Interviewer: This site mixes glutamates and lysines with exposed tyrosines and loop backbone, so a binder has to pack against it while satisfying polar groups that would otherwise face water. The target is an archaeal winged helix-turn-helix transcriptional regulator, and the binder is a nanobody.

Target: MKNELLILKALADETRLKIVELLIEGEKCVCEIFPYIKRTQSTISLQLEVLKKAGILDSKKQGRKVYYFISNNKIYSILELLGIKTDKKNKNNGNNKDYKNKTYKK

Starting nanobody: QVQLAESGGGLVQAGGSLRLSCAASGRPLSEGSSGWFRQAPGKERDFVAGILKRYGKTYYADSVKGRFTITRDNYKNTLYLQMDSLKPEDTAVYYCKGQVRPPGQYPAYAVWGQGTLVTVSS

Computed backbone of the complex, before any changes:
């Protein structure tokens, strides 16, 4: 129960939720995250640490850059239940014609 | 496999314009986010502009906002960077980035092109 509560508390914030939504599409460096979020770099760095402490994100260093990524697959399922689409939702329509013609932009 | 090939770099005078292209093969760029990065001499690779899978939303580094425009042509599977009002500070090797998601796997992985050099003379 404590781990689940930590996750829920960490996601209960507009800025943190936007950060996690951005990372659905793959790992991002802090340099990519800042321009997307209208907050200061110090605020965003604090929010990233909250998310990492909750076990939602992890980080890795490449050169002098730190990259963040979703480290817990349960997060994708939670976001889908909240109505935030991930690639998982699109598997039930696996026909290549449908993907080419109408569904890729969603 | 996704392969990315940048083109359109070159020498241009300050105040001029260039358009970079990044042709993708193997998989559609629309399957994930894509973007442009640049690396100036002696510096680390840094973010320039990105376009998200979700809604095609674009976003830019502050240093290029209002001067650069990222677009994606899903039919041609090509990412573009229109660079206007170029400054000597924009001199760098520009790299295209795409995302690759292996089937049933998270997270997606970054794929990079080989880069195209842009030199802006004063």

Designer: Every structure and outcome here is a computer prediction, not a laboratory measurement. Numbering runs sequentially along each chain, with no antibody scheme.

Interviewer: Is the nanobody mutant P107A a gain, a loss or neutral for binding?

Designer: Neutral, as predicted. Pro107 in CDR3 rests against the target's Phe69. Alanine makes no lasting contact and the pose shifts, so that packing seems dispensable in this design. The starting nanobody remains the running best.

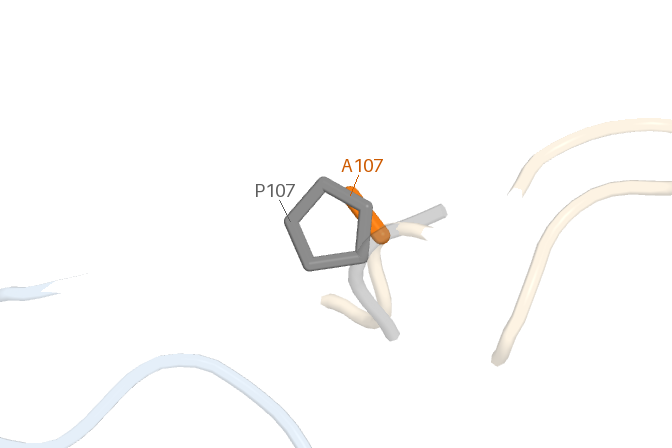
P107A, with no target residue near enough to draw; close-ups show old side chains in gray, new ones in orange and target residues in blue. In every panel, a dashed line is a polar contact in that particular model; some don't hold up in repeat predictions, and the text doesn't count them.

Interviewer: I'm deciding whether to order Y59F with R101K. Better or worse than the running best?

Designer: Far worse; predicted binding drops sharply. Tyr59 in CDR2 lies against the target's Pro35 and Tyr36, while Arg101 in CDR3 forms a salt bridge with its Asp87. Both changes look conservative, but they remove a hydroxyl and a guanidinium group. The mutant cannot be placed reliably, and neither change can be singled out.

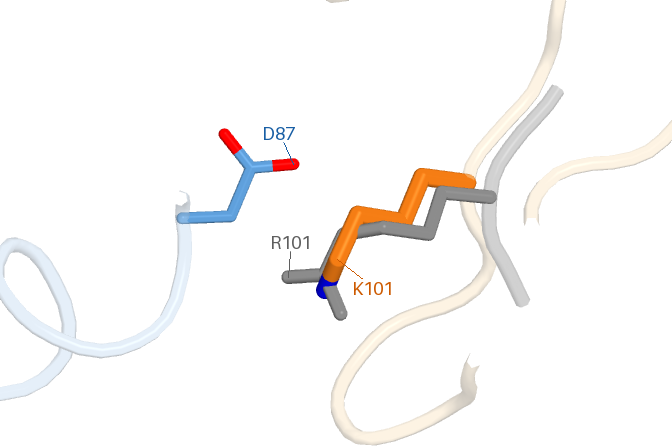
R101K laid onto the earlier pose, beside target Asp87.

Interviewer: True or false: Y59W strengthens binding.

Designer: True, modelled binding improves. Tryptophan keeps the contacts with target Pro35 and Tyr36, reaches Leu22 and Lys28, and hydrogen-bonds to the Glu32 backbone. A larger ring with a hydrogen-bond donor probably suits this partly polar patch. As the pose shifts, binder Ser33 gains hydrogen bonds with target Glu25, though binder Asp46 loses its salt bridge to target Lys65. Y59W carries forward.

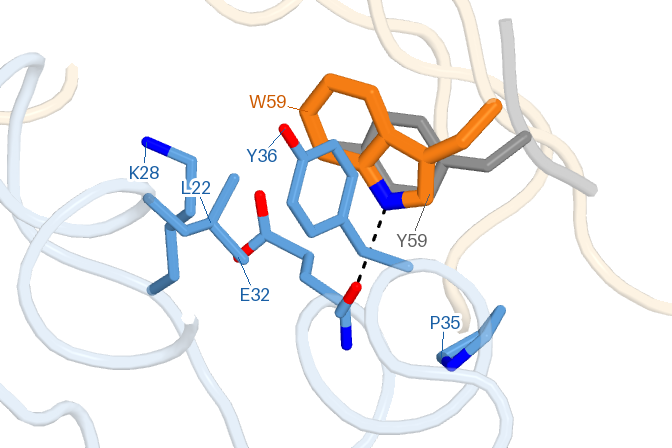
Y59W among target Leu22, Lys28, Glu32, Pro35 and Tyr36.

Interviewer: How would you label K53H: gain, loss or neutral?

Designer: A large predicted loss. Lys53 in CDR2 hydrogen-bonds to target Glu25 through its own backbone. Histidine could in principle do the same, so that contact doesn't explain why the mutant has no dependable pose.

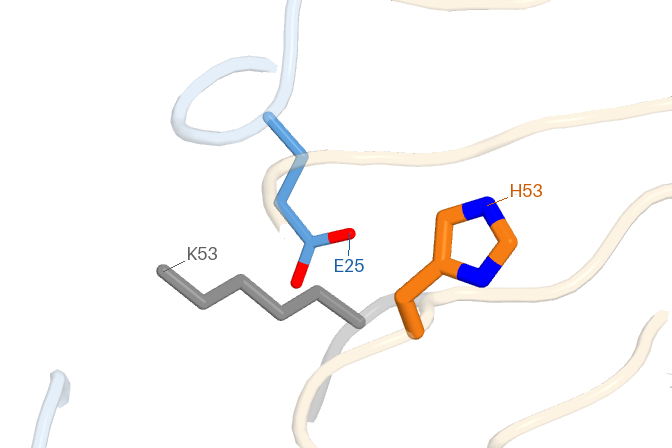
K53H laid onto the earlier pose, beside target Glu25.

Interviewer: Would P103W with Y109M bind better or worse than the running best?

Designer: Better; computed binding improves. In CDR3, position 103 has no stable contact before or after. Tyr109 only grazes target Glu27 and Lys60, and methionine settles against nothing. Elsewhere, binder Gln99 gains a hydrogen bond to target Lys28 while other contacts disappear. The contacts offer no clear explanation, and both changes carry forward together.

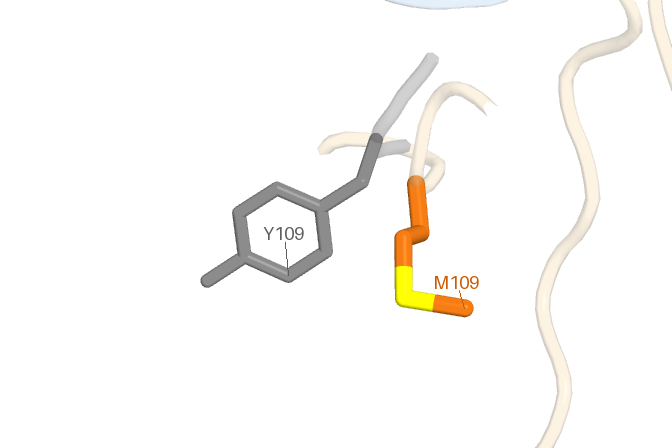
Y109M, with no target residue close enough to show.

Interviewer: True or false: R54Y with P102A strengthens binding.

Designer: False; binding is predicted to get much weaker. Arg54 in CDR2 lies against target Glu25. Tyrosine keeps the backbone hydrogen bond to it but packs against target Lys85 and Asp87 in a shifted pose, and binder Lys97 loses its bond to the target's Glu27 backbone. Position 102 in CDR3 has no steady contact either way, but removing proline could loosen the loop, so either change may be responsible.

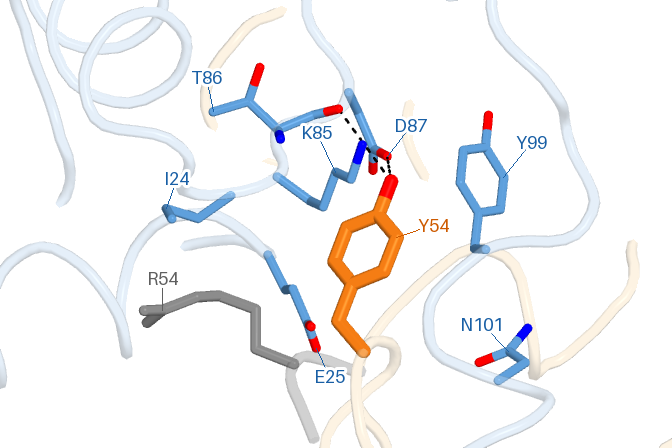
R54Y with target residues including Glu25, Lys85 and Asp87.

Interviewer: Gain, loss or neutral for R27Y?

Designer: A loss in modelled binding. Neither side chain at this CDR1 position holds a contact with the target. The pose shifts and binder Lys97 again loses its bond to the target's Glu27 backbone, so the effect may be indirect.

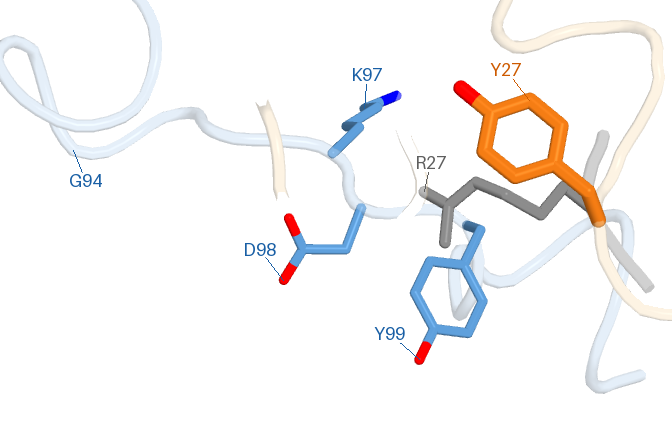
R27Y near target Gly94, Lys97, Asp98 and Tyr99.

Interviewer: Suppose I order S33H. Should I expect better or worse binding?

Designer: Expect much worse. Ser33 in CDR1 sits against target Glu25, bonds to it through its own backbone, and also hydrogen-bonds to target Lys28. The mutant has no trustworthy pose. My inference is that a ring is too bulky for a space that suits a small hydroxyl.

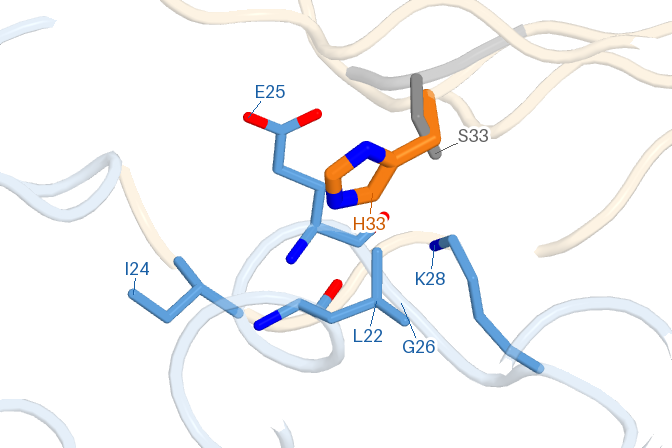
S33H laid onto the earlier pose, with target residues including Glu25, Gly26 and Lys28.

Interviewer: True or false: Q99Y with Y106R improves binding.

Designer: False; computed binding falls steeply. Both sit in CDR3. At 99, tyrosine keeps the bond to the target's Glu27 backbone and adds packing against Glu25, but loses glutamine's bond to Lys28. At 106, arginine stays against target Tyr76 but lets go of Lys88. The pose shifts, and binder Ser33 also loses its bond to Lys28. Those missing polar links may matter, but the two changes aren't separable.

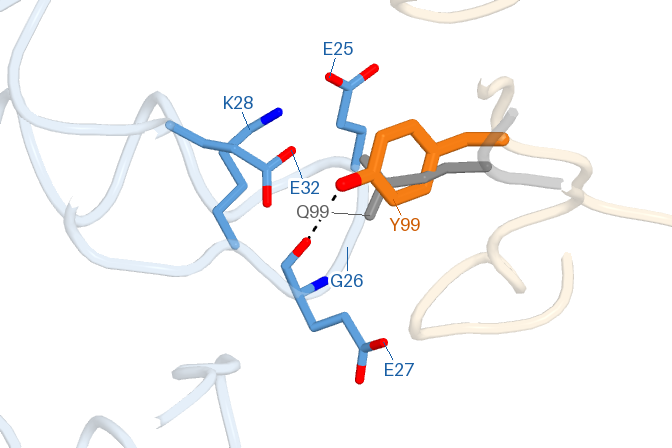
Q99Y beside target Glu25, Gly26, Glu27, Lys28 and Glu32.

Interviewer: And your label for Q99N?

Designer: A predicted gain. Asparagine, one carbon shorter, gives up the bond to target Lys28 but hydrogen-bonds to the backbones of both Glu25 and Glu27, lying against Glu25 and Gly26. So that Lys28 bond is dispensable, and a short amide seems to fit this backbone more closely. Binder Ser33 now pairs backbone to backbone with Glu25, and binder Val2 meets Tyr104 in the target's tail. This becomes the running best.

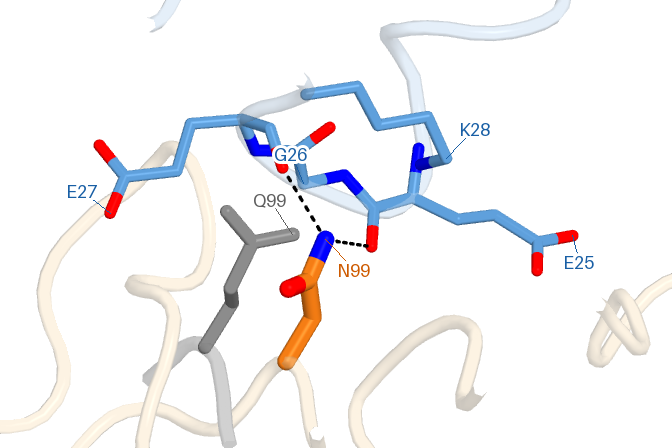
Q99N beside target Glu25, Gly26, Glu27 and Lys28.

Interviewer: If I order S33K, does it bind better or worse than that?

Designer: Far worse, by the prediction. Ser33 now hydrogen-bonds to the target's Glu25 backbone and to Lys28. Lysine might seem a match for the glutamate, but it is long and would bring positive charge near Lys28. No convincing pose emerges, and crowding would account for both this and histidine.

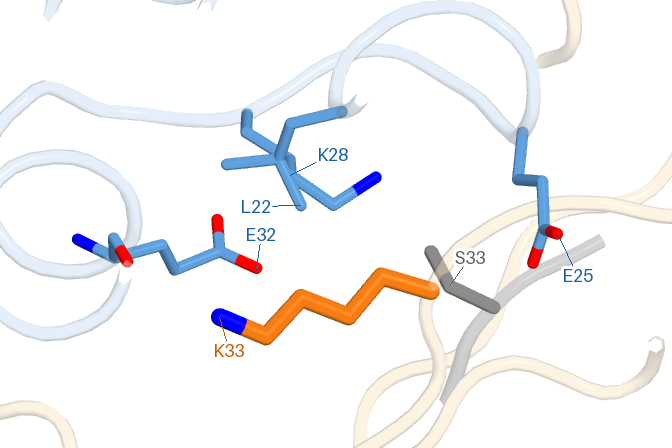
S33K laid onto the earlier pose, with target Leu22, Glu25, Lys28 and Glu32.

Interviewer: True or false: P107A with M109Y strengthens binding.

Designer: False; modelled binding gets weaker. In the running best, Pro107 touches target Phe69 and Tyr99, and Met109 now nestles against target Tyr99, Lys102, Thr103 and Tyr104. Alanine loses its contacts, the restored tyrosine merely brushes target Glu27 and Lys60, and binder Val2 releases the tail. P107A is neutral in the starting design, but here both positions have more to lose.

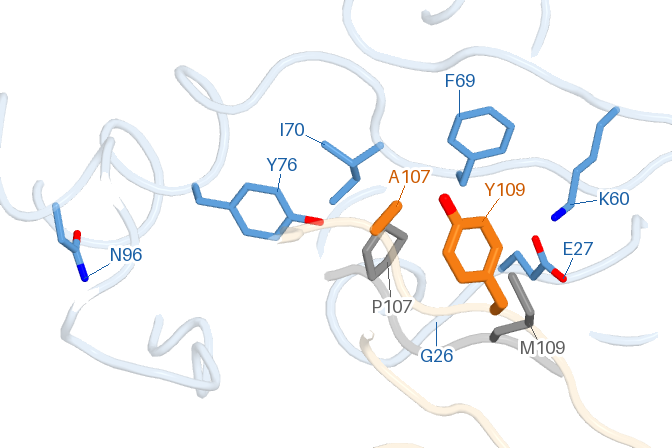
M109Y and P107A with target residues including Glu27, Lys60 and Phe69.

Interviewer: Label G104F with Y106R: gain, loss or neutral?

Designer: A computed loss. In CDR3, the new Phe104 reaches target Lys89, but Arg106 loses tyrosine's packing against target Lys88, perhaps because it lacks a ring to lie along the lysine's carbon chain. The pose shifts, and binder Val2 and Pro102 part from target Tyr104. Either change could be behind that.

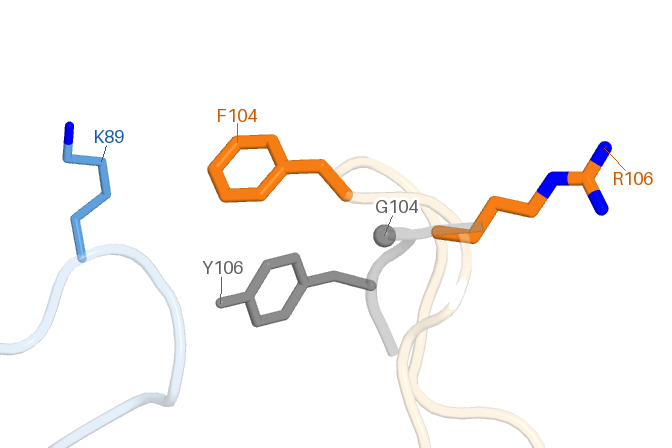
Y106R and G104F, with target Lys89.

Interviewer: I'm considering ordering K57W. Better or worse?

Designer: Worse; predicted binding drops a long way. Lys57 in CDR2 lies against target Tyr36, whereas tryptophan hardly reaches it. The pose shifts and contacts with target Tyr104 are lost. A flexible, positively charged chain may suit that aromatic ring better than a rigid, bulky one.

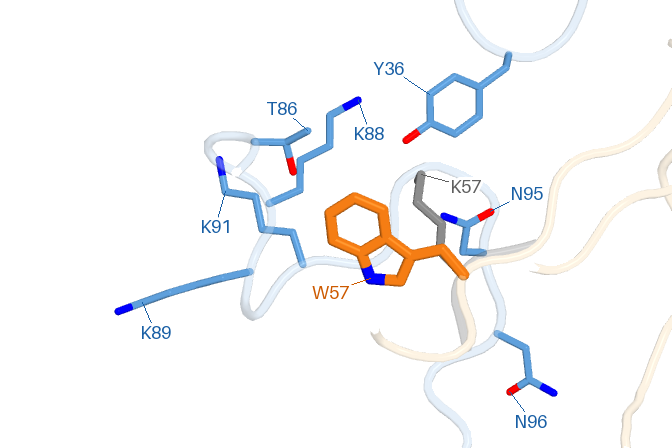
K57W with target residues including Tyr36, Thr86 and Lys88.

Interviewer: True or false: K57I with Y106S strengthens binding.

Designer: False; expected binding is much weaker. Ile57 only skims target Tyr36, Ser106 loses the packing against target Lys88, and contacts with target Tyr104 go again. That fits a preference for lysine at 57 and a ring at 106, without showing which matters more.

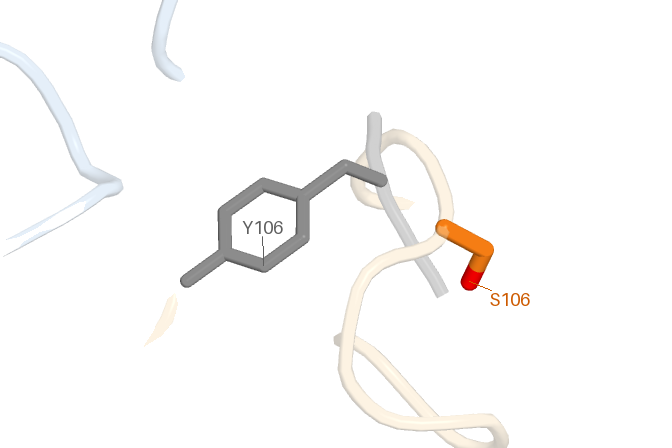
Y106S, with no target residue near enough to draw.

Interviewer: Gain, loss or neutral for G32L with Y106E?

Designer: A large loss in predicted binding. Gly32 in CDR1 just brushes target Glu25, and leucine makes no lasting contact. The pose shifts and neighbouring Ser33 loses its backbone pairing with Glu25, possibly because that needs glycine's flexibility. Glu106 fails to hold target Lys88 despite its opposite charge. Neither change is isolated.

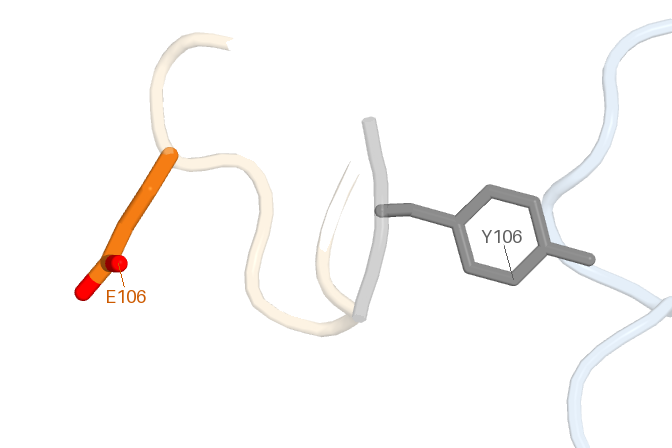
Y106E, with no target residue close enough to show.

Interviewer: Which design comes out best overall?

Designer: The one carrying Y59W, Q99N, P103W and Y109M. It is predicted to bind far better than the start, with a confidently modelled interface.

Final nanobody: QVQLAESGGGLVQAGGSLRLSCAASGRPLSEGSSGWFRQAPGKERDFVAGILKRYGKTWYADSVKGRFTITRDNYKNTLYLQMDSLKPEDTAVYYCKGNVRPWGQYPAMAVWGQGTLVTVSS

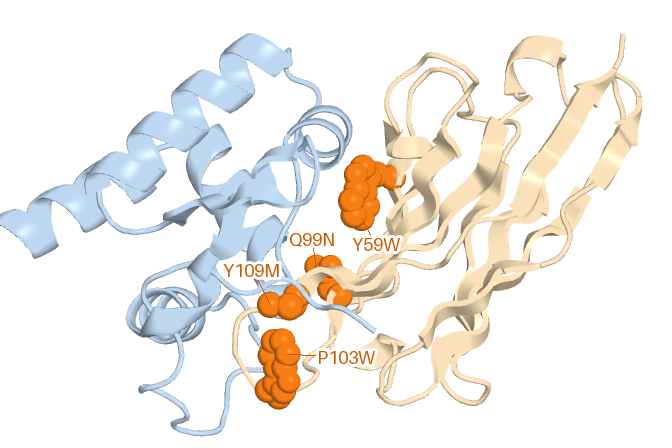
The final complex, with the target pale blue, the binder pale orange and side chains that differ from the start as orange spheres.

Interviewer: So what does this target want from a binder?

Designer: The predictions favor small polar side chains against the target's Glu25 to Lys28 stretch: serine at binder position 33 and asparagine at 99, both bonding to backbone. Around target Pro35 and Tyr36, they favor tryptophan at 59 and lysine at 57. Binder Phe37, Phe47 and Lys97 surround target Glu32, though no mutant tests them.

In CDR3, the favored design lays Tyr106 against target Lys88 and the hydrophobic Trp103, Pro107 and Met109 along the target's tail, although that support comes from paired changes. The predictions argue against bulk at 33, histidine at 53, tyrosine at 27 and large hydrophobic residues at 57. Less certainly, they also discourage replacing Gly32, Arg54 or Tyr106.